Researcher: The target is a CSD domain-containing protein from Aspergillus: MPQGVVVFFDPQGYGVISQDSSEQKFPFYGTDIVVGEDEEPSFPHPTTKVQFEVEEQDGQKLAVKIKFIN

The starting antibody Fv, with heavy (HC) and light (LC) chains each numbered sequentially, is: VH: EVKLEESGGGLVQPGGSMKLSCVASRFVFSKHLMNWVRQSPEKGLEWVAQIRDKSKNYATHYAESVKGRFTISRDDSKSSVYLQMNNLRAEDTGIYYCTGGYGANWGQGTLVTVSA VL: DIVMTQAAPSVPVTPGESVSISCRSSKSLLRNDGYSDLYWFLQRPGQSPQLLIYRASLRYSGVPDRFSGSGSGTAFTLRISRVEAEDVGVYYCMQSLQKPYTFGAGTKLELK

Structure prediction before any mutation:
Amino acid sequence: MPQGVVVFFDPQGYGVISQDSSEQKFPFYGTDIVVGEDEEPSFPHPTTKVQFEVEEQDGQKLAVKIKFIN
Amino acid sequence: EVKLEESGGGLVQPGGSMKLSCVASRFVFSKHLMNWVRQSPEKGLEWVAQIRDKSKNYATHYAESVKGRFTISRDDSKSSVYLQMNNLRAEDTGIYYCTGGYGANWGQGTLVTVSA
Amino acid sequence: DIVMTQAAPSVPVTPGESVSISCRSSKSLLRNDGYSDLYWFLQRPGQSPQLLIYRASLRYSGVPDRFSGSGSGTAFTLRISRVEAEDVGVYYCMQSLQKPYTFGAGTKLELK
């Protein structure tokens, strides 16, 4: 499973993750962070460590199913 | 630049109903949760309702003061969020804003006046 | 519900001076990541609110660097250095730690 760090997260609800091994950058949406439907939305900060999957949506590769890791 | 445009406000009598709409552009709407926030001179800014995205099963949340009377909904194919308001009261008078993201995007607001 | 208190309803200022606006919460807004879920908005006359500061201290894109947020937990300050005429309006704090999200009553910045 790909791992990386959050580069930034904008209060518009999107951000960028940098994959650890490749330094490849993936855009992501806050709603693709795995939280329960009754949990408050997550706001990741820069350097937050994550694991994620990559999906192609409309010709763009996005980070999805994002989980914070310790 | 992201644009949120509210519509559907106007004058309505107590006990009446009204449906507000908000259309989003330049924004992947389906990837965002949406809120309604209202503003009145008496109560200031007051959060009203939230609807989550598809991955959260479109879950809805309401302020206690509107629970059972208001329904938030969305249509991702039209990039739109709605607020159905029933059994309106004078204290529901105010400017209604839709907001997107984590507080960054606000529409211009639509005025709702509940008065006999 | 978390009560947000802005004790000053208005603050007069001379252009070019610096000013601070205070906000207090009835409950700690501090999260496990060390940030507080506190937001600052400016509402200029006739406009909708606009975001200035998020998470207590982070300046939103396009906001001039003369705006800064500080504080943590239950006490927060928005500082405006070298106030300009365009800064006139009402400043609101808001918490997003838990629903219902709640706003302060606002502090009006007035030029004298």
């Amino acid at each position: 499973m790909p791992q990386g760090v959050v580069v930034f997260f904008d209060p518009q609800g999107y951000g960028v993750i940098s994959q650890d091994s490749s330094e490849q950058k993936f855009p992501f949406y806050g709603t693709d962070i795995v939280v329960g439907e009754d949990e408050e939305p997550s706001f990741p900060h820069p350097t937050t460590k994550v694991q994620f999957e990559v999906e192609e949506q409309d010709g763009q590769k996005l980070a999805v199913k994002i989980k914070f890791i310790n | 630049e992201v644009k949120l445009e509210e519509s559907g406000g106007g004058l309505v009598q107590p006990g009446g109903s009204m449906k507000l709409s908000c259309v989003a552009s330049r924004f992947v709407f389906s990837k965002h949760l949406m809120n309604w926030v209202r503003q009145s001179p008496e109560k200031g800014l007051e959060w009203v309702a939230q609807i989550r995205d598809k991955s959260k099963n479109y879950a809805t949340h309401y302020a206690e003061s509107v629970k059972g009377r208001f329904t938030i909904s969305r249509d991702d194919s039209k990039s739109s969020v709605y607020l159905q308001m029933n059994n309106l009261r004078a204290e529901d008078t105010g400017i209604y804003y839709c907001t997107g993201g984590y507080g960054a995007n606000w529409g211009q607001g639509t005025l709702v006046t509940v008065s006999a | 519900d978390i009560v947000m208190t802005q004790a000053a309803p208005s603050v007069p200022v001379t252009p070019g001076e610096s000013v601070s606006i205070s906000c207090r919460s009835s409950k700690s807004l501090l999260r496990n990541d060390g940030y507080s879920d506190l937001y600052w908005f400016l509402q200029r006359p006739g406009q909708s609110p606009q975001l200035l500061i998020y998470r207590a201290s982070l300046r939103y894109s396009g906001v001039p660097d003369r705006f800064s947020g500080s504080g943590s937990g239950t006490a927060f300050t928005l500082r405006i250095s070298r106030v300009e005429a365009e800064d006139v309006g009402v400043y609101y704090c808001m918490q997003s730690l838990q629903k219902p999200y709640t706003f302060g009553a606002g502090t009006k910045l007035e030029l004298k």

Modeller: All structures and binding effects here are computed rather than measured, and may be mistaken.

Researcher: The first trial makes HC Arg52Gln and HC Tyr102Gly. Arg52 hydrogen-bonds to the target's backbone at Glu37 and Glu39, while Tyr102 lies against its Phe9, Pro11, Gly13, Pro41 and Phe43. Weaker or stronger?

Modeller: Much weaker, by prediction, with no reliable bound arrangement. Losing the ring probably empties a hydrophobic patch, though the shorter Gln52 may share the blame.

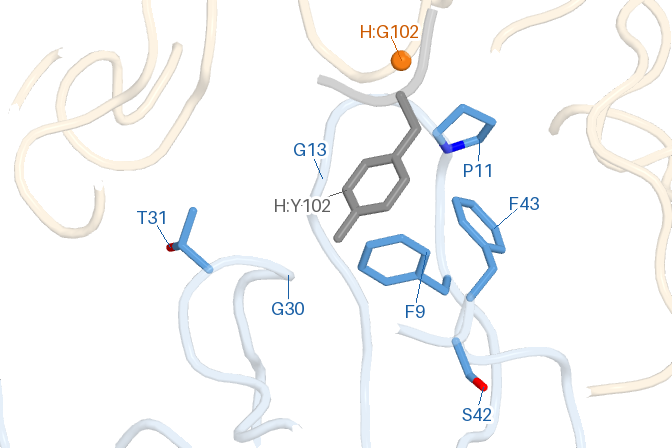
HC Tyr102Gly, with the old side chain gray, the new one orange, and target residues including Phe9, Pro11 and Phe43 blue. In every panel, a dashed line is a polar contact in that particular model; a bond that most other predictions lack is treated as absent in the text.

Researcher: Next come HC Leu33Ile, Tyr102Trp and Ala104Phe. Leu33 touches the target's Pro41, Tyr102 that same patch, and Ala104 its Pro11 and Gln12. True or false: this variant would outperform the starting design.

Modeller: False, it is predicted to underperform badly. Ile33 keeps Pro41 and Trp102 reaches additional residues, but Phe104 finds no lasting contact and HC Arg52 loses its backbone bonds. The extra bulk may shift the fit.

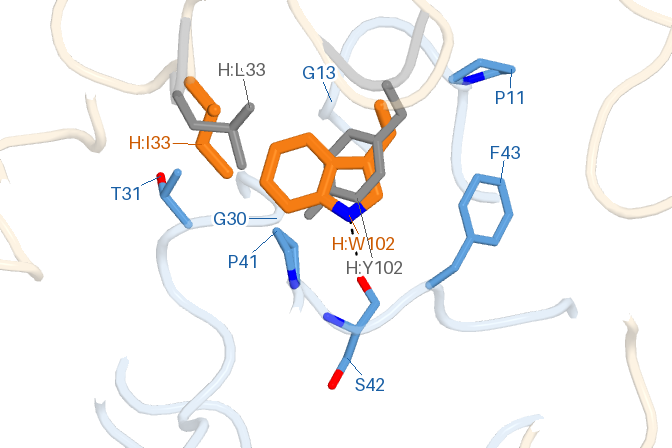
HC Tyr102Trp and Leu33Ile near target Pro11, Thr31, Pro41 and Phe43.

Researcher: Would HC Tyr102Thr, at that patch again, with LC Arg31Glu, where the arginine has no stable contact, be a gain or a loss?

Modeller: A large predicted loss, and the complex cannot be placed with confidence. Threonine probably covers too little surface, and added negative charge may suit the target's acidic loop poorly.

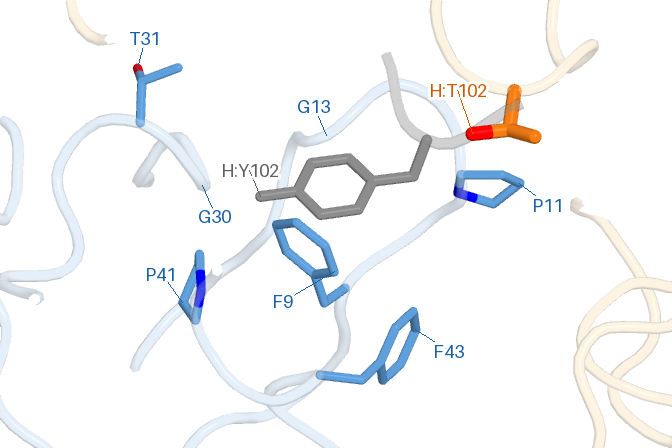
HC Tyr102Thr near target Phe9, Pro11 and Phe43.

Researcher: HC Leu33 rests on the target's Pro41, and HC Ala59 on its Glu37. Tell me whether Leu33Tyr with Ala59Asn affects binding.

Modeller: It seems to: predicted binding improves, and both edits carry forward. Tyr33 spans the target's Thr31 and Pro41, while Asn59 stays against Glu37. HC Arg52 adds a bond to the target's Gly36 backbone. The broader ring plausibly fills space better, though neither edit is tested alone.

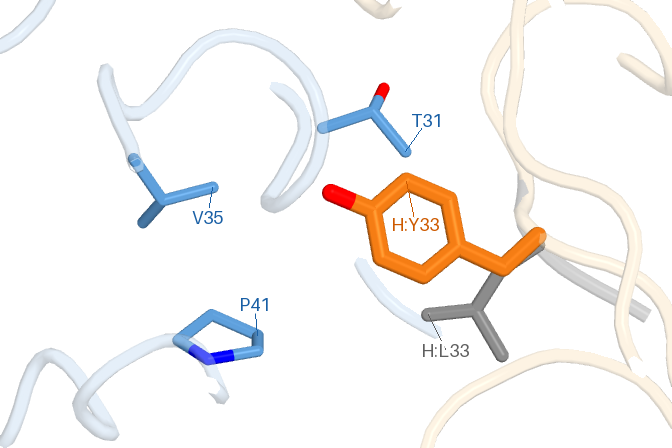
HC Leu33Tyr near target Thr31, Val35 and Pro41.

Researcher: HC Lys56 bonds to the target's backbone at Thr31 and Ile33 and touches Val35; LC Gln98 only grazes its Glu40. After Lys56Asn and Gln98Glu, does the binder bind more or less avidly?

Modeller: More avidly, the prediction says, so this becomes the best design so far. Asn56 retains just the Thr31 bond, and Glu98 remains marginal. The contacts don't explain the gain.

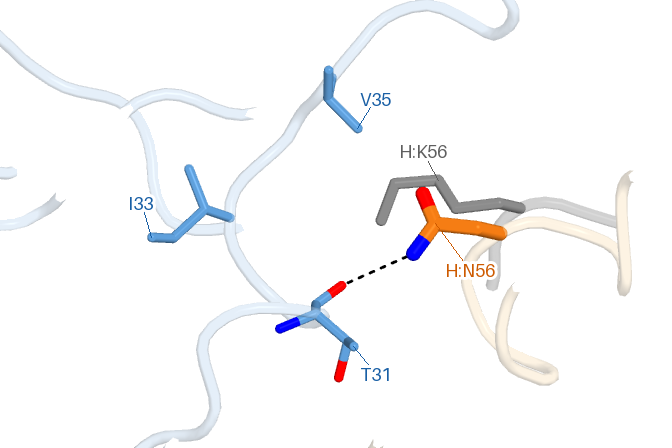
HC Lys56Asn near target Thr31, Ile33 and Val35.

Researcher: HC Phe27 has no persistent contact, and HC Val28 leans on the target's Tyr29. With Phe27Leu and Val28Thr, does the binder become less sticky?

Modeller: No, it is predicted to be about equally sticky, and neither edit is kept. Leu27 makes no lasting contact either. Thr28, similar in shape to valine, preserves the packing and adds a hydrogen bond to Tyr29, without evident benefit.

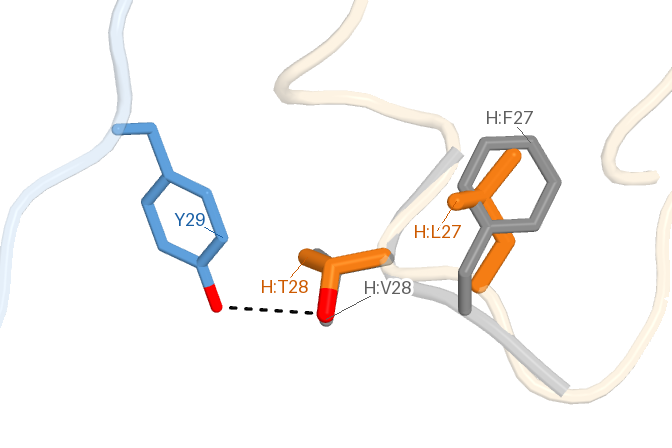
HC Val28Thr and Phe27Leu near target Tyr29.

Researcher: LC Tyr54, in the framework, contacts the target's Pro11 and Phe43, while LC Ser96 brushes its Glu40. Weaker or stronger with Tyr54Leu and Ser96Asn?

Modeller: Weaker, as modelled. Leu54 touches only Phe43 here, Asn96 stays peripheral, and HC Lys31 loses its bond to the target's Gln57. Either edit could be responsible.

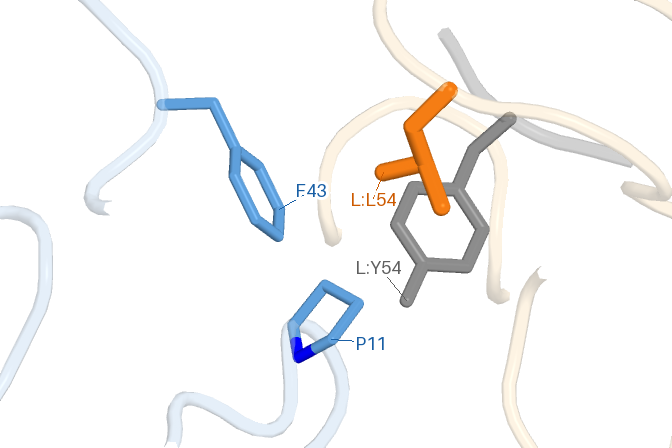
LC Tyr54Leu near target Pro11 and Phe43.

Researcher: Now HC Tyr33Leu, HC Ala104Asn and LC Tyr60Ala. Tyr33 covers the target's Thr31 and Pro41; the other two meet its Pro11 and Gln12, Tyr60 with a hydrogen bond. True or false: this would beat the best design so far.

Modeller: False, it is expected to fall far short. Asn104 keeps its neighbours, but Leu33 scarcely reaches its own and Ala60 loses both. Removing two rings probably leaves gaps.

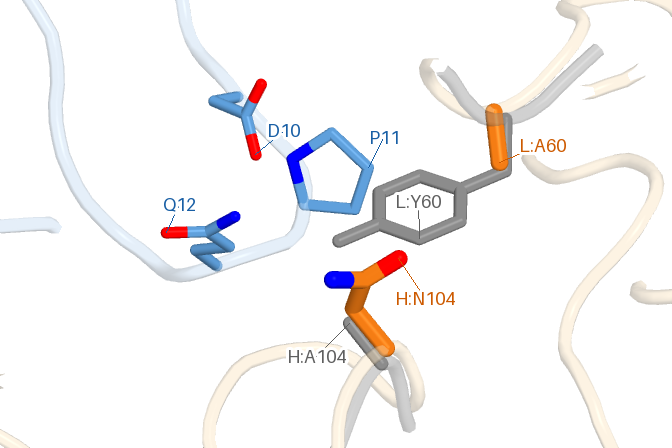
HC Ala104Asn and LC Tyr60Ala near target Asp10, Pro11 and Gln12.

Researcher: LC Asp33 skims the target's Phe43 and His45, and LC Ser96 its Glu40. Would Asp33Asn with Ser96Gln be a gain or a loss?

Modeller: A predicted loss, although Asn33 settles against His45 and Gln96 remains barely involved. The contacts offer no explanation, but both setbacks involving Ser96 enlarge it, so space there may be limited.

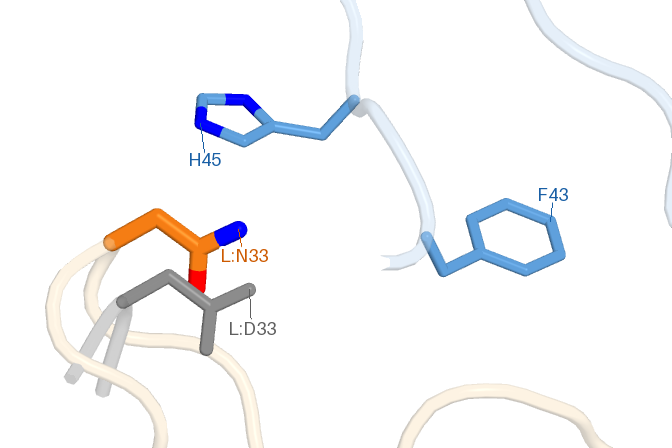
LC Asp33Asn near target Phe43 and His45.

Researcher: HC Arg52 bonds to the target's backbone at Gly36, Glu37 and Glu39, and LC Tyr60 to its Gln12. Tell me whether HC Arg52Pro with LC Tyr60Asp affects binding.

Modeller: It seems to: computed binding weakens sharply. Pro52 loses hold of the loop, and Asp60 keeps a contact with the target's Pro11 but drops the Gln12 bond. Proline cannot donate hydrogen bonds, which probably contributes.

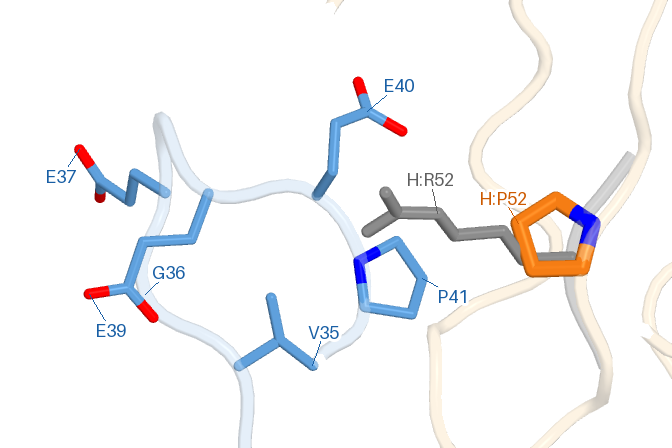
HC Arg52Pro near target Gly36, Glu37 and Glu39.

Researcher: This trial combines HC Val28Thr, HC Gly103Phe and LC Tyr54Leu. Val28 meets the target's Tyr29, Gly103 has no regular partner, and Tyr54 meets Pro11 and Phe43. More or less avid?

Modeller: More avid, by prediction, and all three edits enter the best design so far. Thr28 and Leu54 retain those contacts, and LC Leu58 now reaches the target's Phe43 and His45. Phe103 makes no lasting target contact, but might brace the binder's loops. The other two edits appeared earlier without a gain, which points toward Phe103 without isolating it.

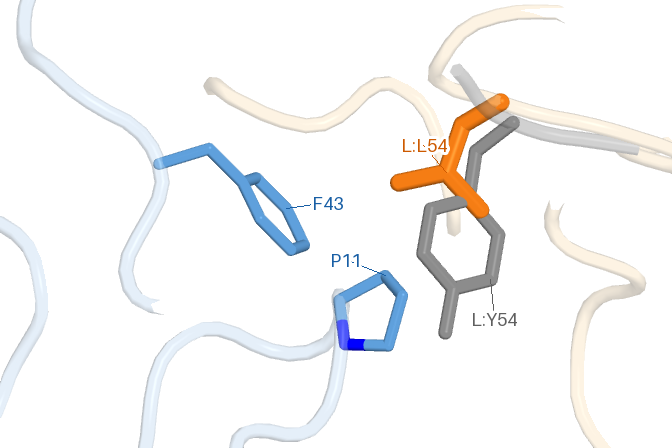
LC Tyr54Leu beside target Pro11 and Phe43.

Researcher: HC Thr28 sits against the target's Tyr29, and HC Asp53 against its Thr31. With Thr28Leu and Asp53Asn, does the binder become less sticky?

Modeller: Yes, far less sticky in the prediction. Leu28 keeps Tyr29, and Asn53 even adds bonds to the target's Thr31 and Asp32. However, HC His32 and Ala104 lose their hold on its Gln12 and Pro11, suggesting a shifted fit that the new bonds cannot offset.

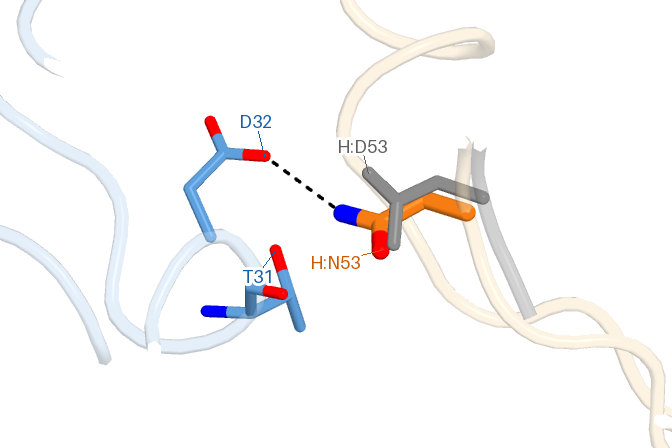
HC Asp53Asn near target Thr31 and Asp32, with the old binder laid onto the new pose.

Researcher: Next are LC Asp33Ser, Arg55Lys and Tyr60Phe. Asp33 grazes the target's Phe43 and His45, Arg55 touches Phe43 and bonds to His45, and Tyr60 bonds to Gln12. Weaker or stronger?

Modeller: Much weaker, as computed. Ser33 is marginal, while Lys55 and Phe60 keep packing but lose their hydrogen bonds. Phenylalanine lacks tyrosine's hydroxyl, and lysine lacks arginine's flat guanidinium, so those polar tips probably matter.

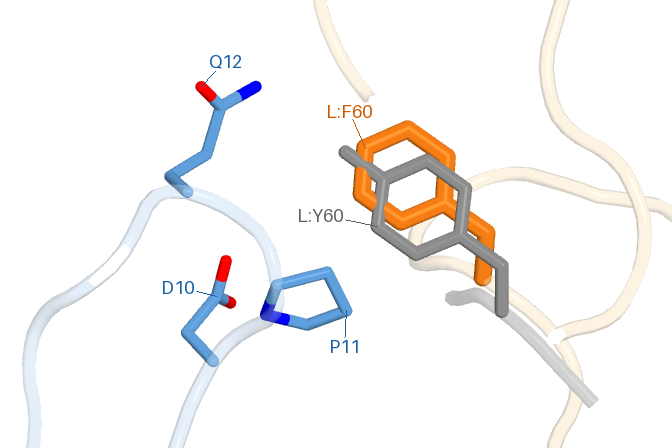
LC Tyr60Phe near target Asp10, Pro11 and Gln12.

Researcher: Consider HC Arg52Trp, LC Asp33Leu and LC Glu98Met. Arg52 grips the target's loop backbone; Asp33 barely reaches its Phe43 and His45, and Glu98 its Glu40. True or false: this would outperform the best design so far.

Modeller: False, it is predicted to do far worse. Trp52 lies against the target's Val35 and Pro41 without the backbone bonds, and Leu33 and Met98 offer little contact. Packing apparently cannot replace arginine's hydrogen bonds, though every Arg52 replacement comes with other edits.

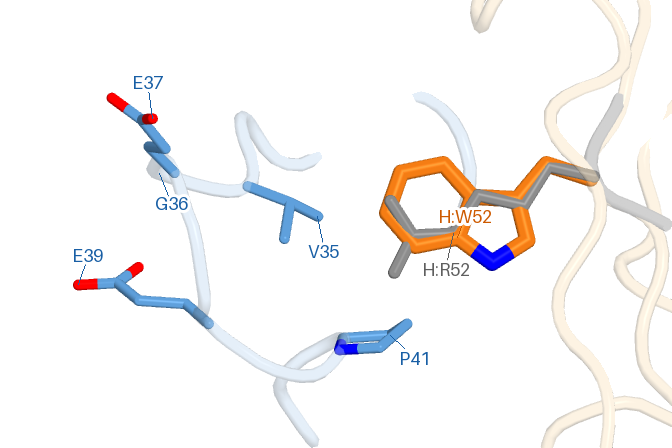
HC Arg52Trp near target Val35, Gly36, Glu37, Glu39 and Pro41.

Researcher: LC Arg55 hydrogen-bonds to the target's His45, and LC Tyr101 to its Glu40. Would Arg55Phe with Tyr101His be a gain or a loss?

Modeller: A large predicted loss. Phe55 touches the target's Phe43 and His45, and His101 its Glu40, but both bonds disappear. Phenylalanine has no side-chain donor, and histidine may be too short.

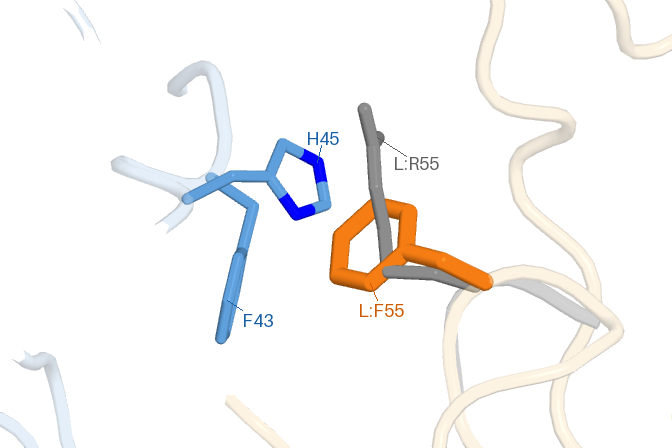
LC Arg55Phe near target Phe43 and His45.

Researcher: LC Tyr35 rests on the target's His45, and LC Tyr101 bonds to its Glu40. Tell me whether Tyr35Leu with Tyr101Trp affects binding.

Modeller: It seems to: predicted binding weakens greatly. Both new residues still touch their partners, but the Glu40 bond goes, as does HC Lys31's salt bridge to the target's Asp32. Tryptophan, like histidine, probably cannot place a donor where the hydroxyl sits.

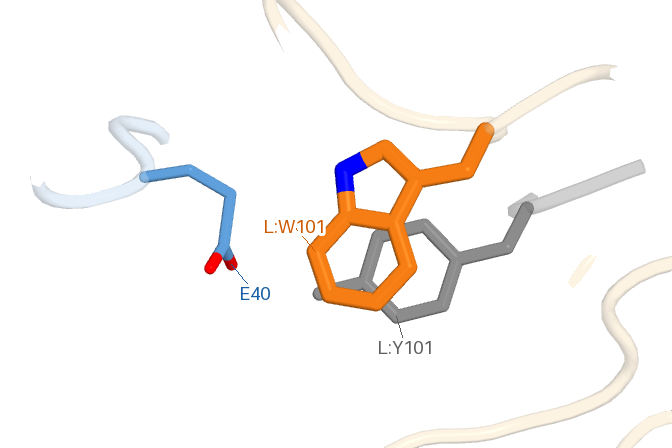
LC Tyr101Trp near target Glu40.

Researcher: Which design is best overall?

Modeller: The one carrying HC Val28Thr, Leu33Tyr, Lys56Asn, Ala59Asn and Gly103Phe, with LC Tyr54Leu and Gln98Glu. It is predicted to bind far better than the start, with a confidently modelled interface: VH: EVKLEESGGGLVQPGGSMKLSCVASRFTFSKHYMNWVRQSPEKGLEWVAQIRDKSNNYNTHYAESVKGRFTISRDDSKSSVYLQMNNLRAEDTGIYYCTGGYFANWGQGTLVTVSA VL: DIVMTQAAPSVPVTPGESVSISCRSSKSLLRNDGYSDLYWFLQRPGQSPQLLILRASLRYSGVPDRFSGSGSGTAFTLRISRVEAEDVGVYYCMQSLEKPYTFGAGTKLELK

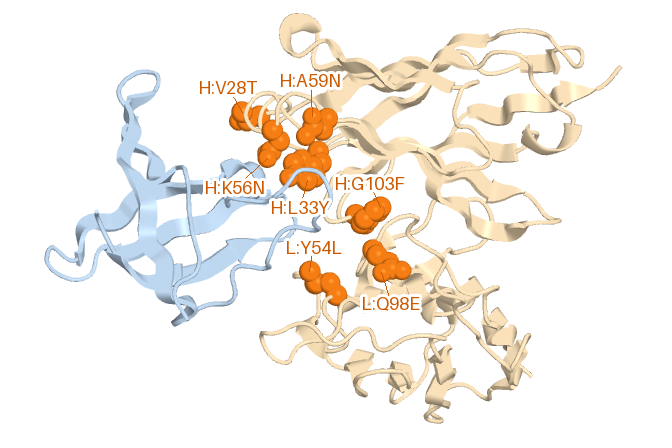
The whole final complex, target pale blue and binder pale orange, with side chains that differ from the start as orange spheres.

Researcher: What does this target want from a binder?

Modeller: The predictions favor tyrosine at HC 102 over the target's Phe9, Pro11 and Phe43, and at HC 33 across its Thr31 and Pro41. For the acidic loop, they favor HC Arg52 bonding to the backbone, with LC Lys99 and Tyr101 holding Glu40. Elsewhere, they favor LC Arg55 at the target's His45, LC Tyr60 at its Gln12, and HC Lys31 at its Asp32.

They disfavor shrinking the central rings, enlarging HC Tyr102 and Ala104 together, or trading hydrogen-bond donors for packing alone. Since edits come in groups, each preference is an inference, and extra contacts alone do not guarantee better predicted binding.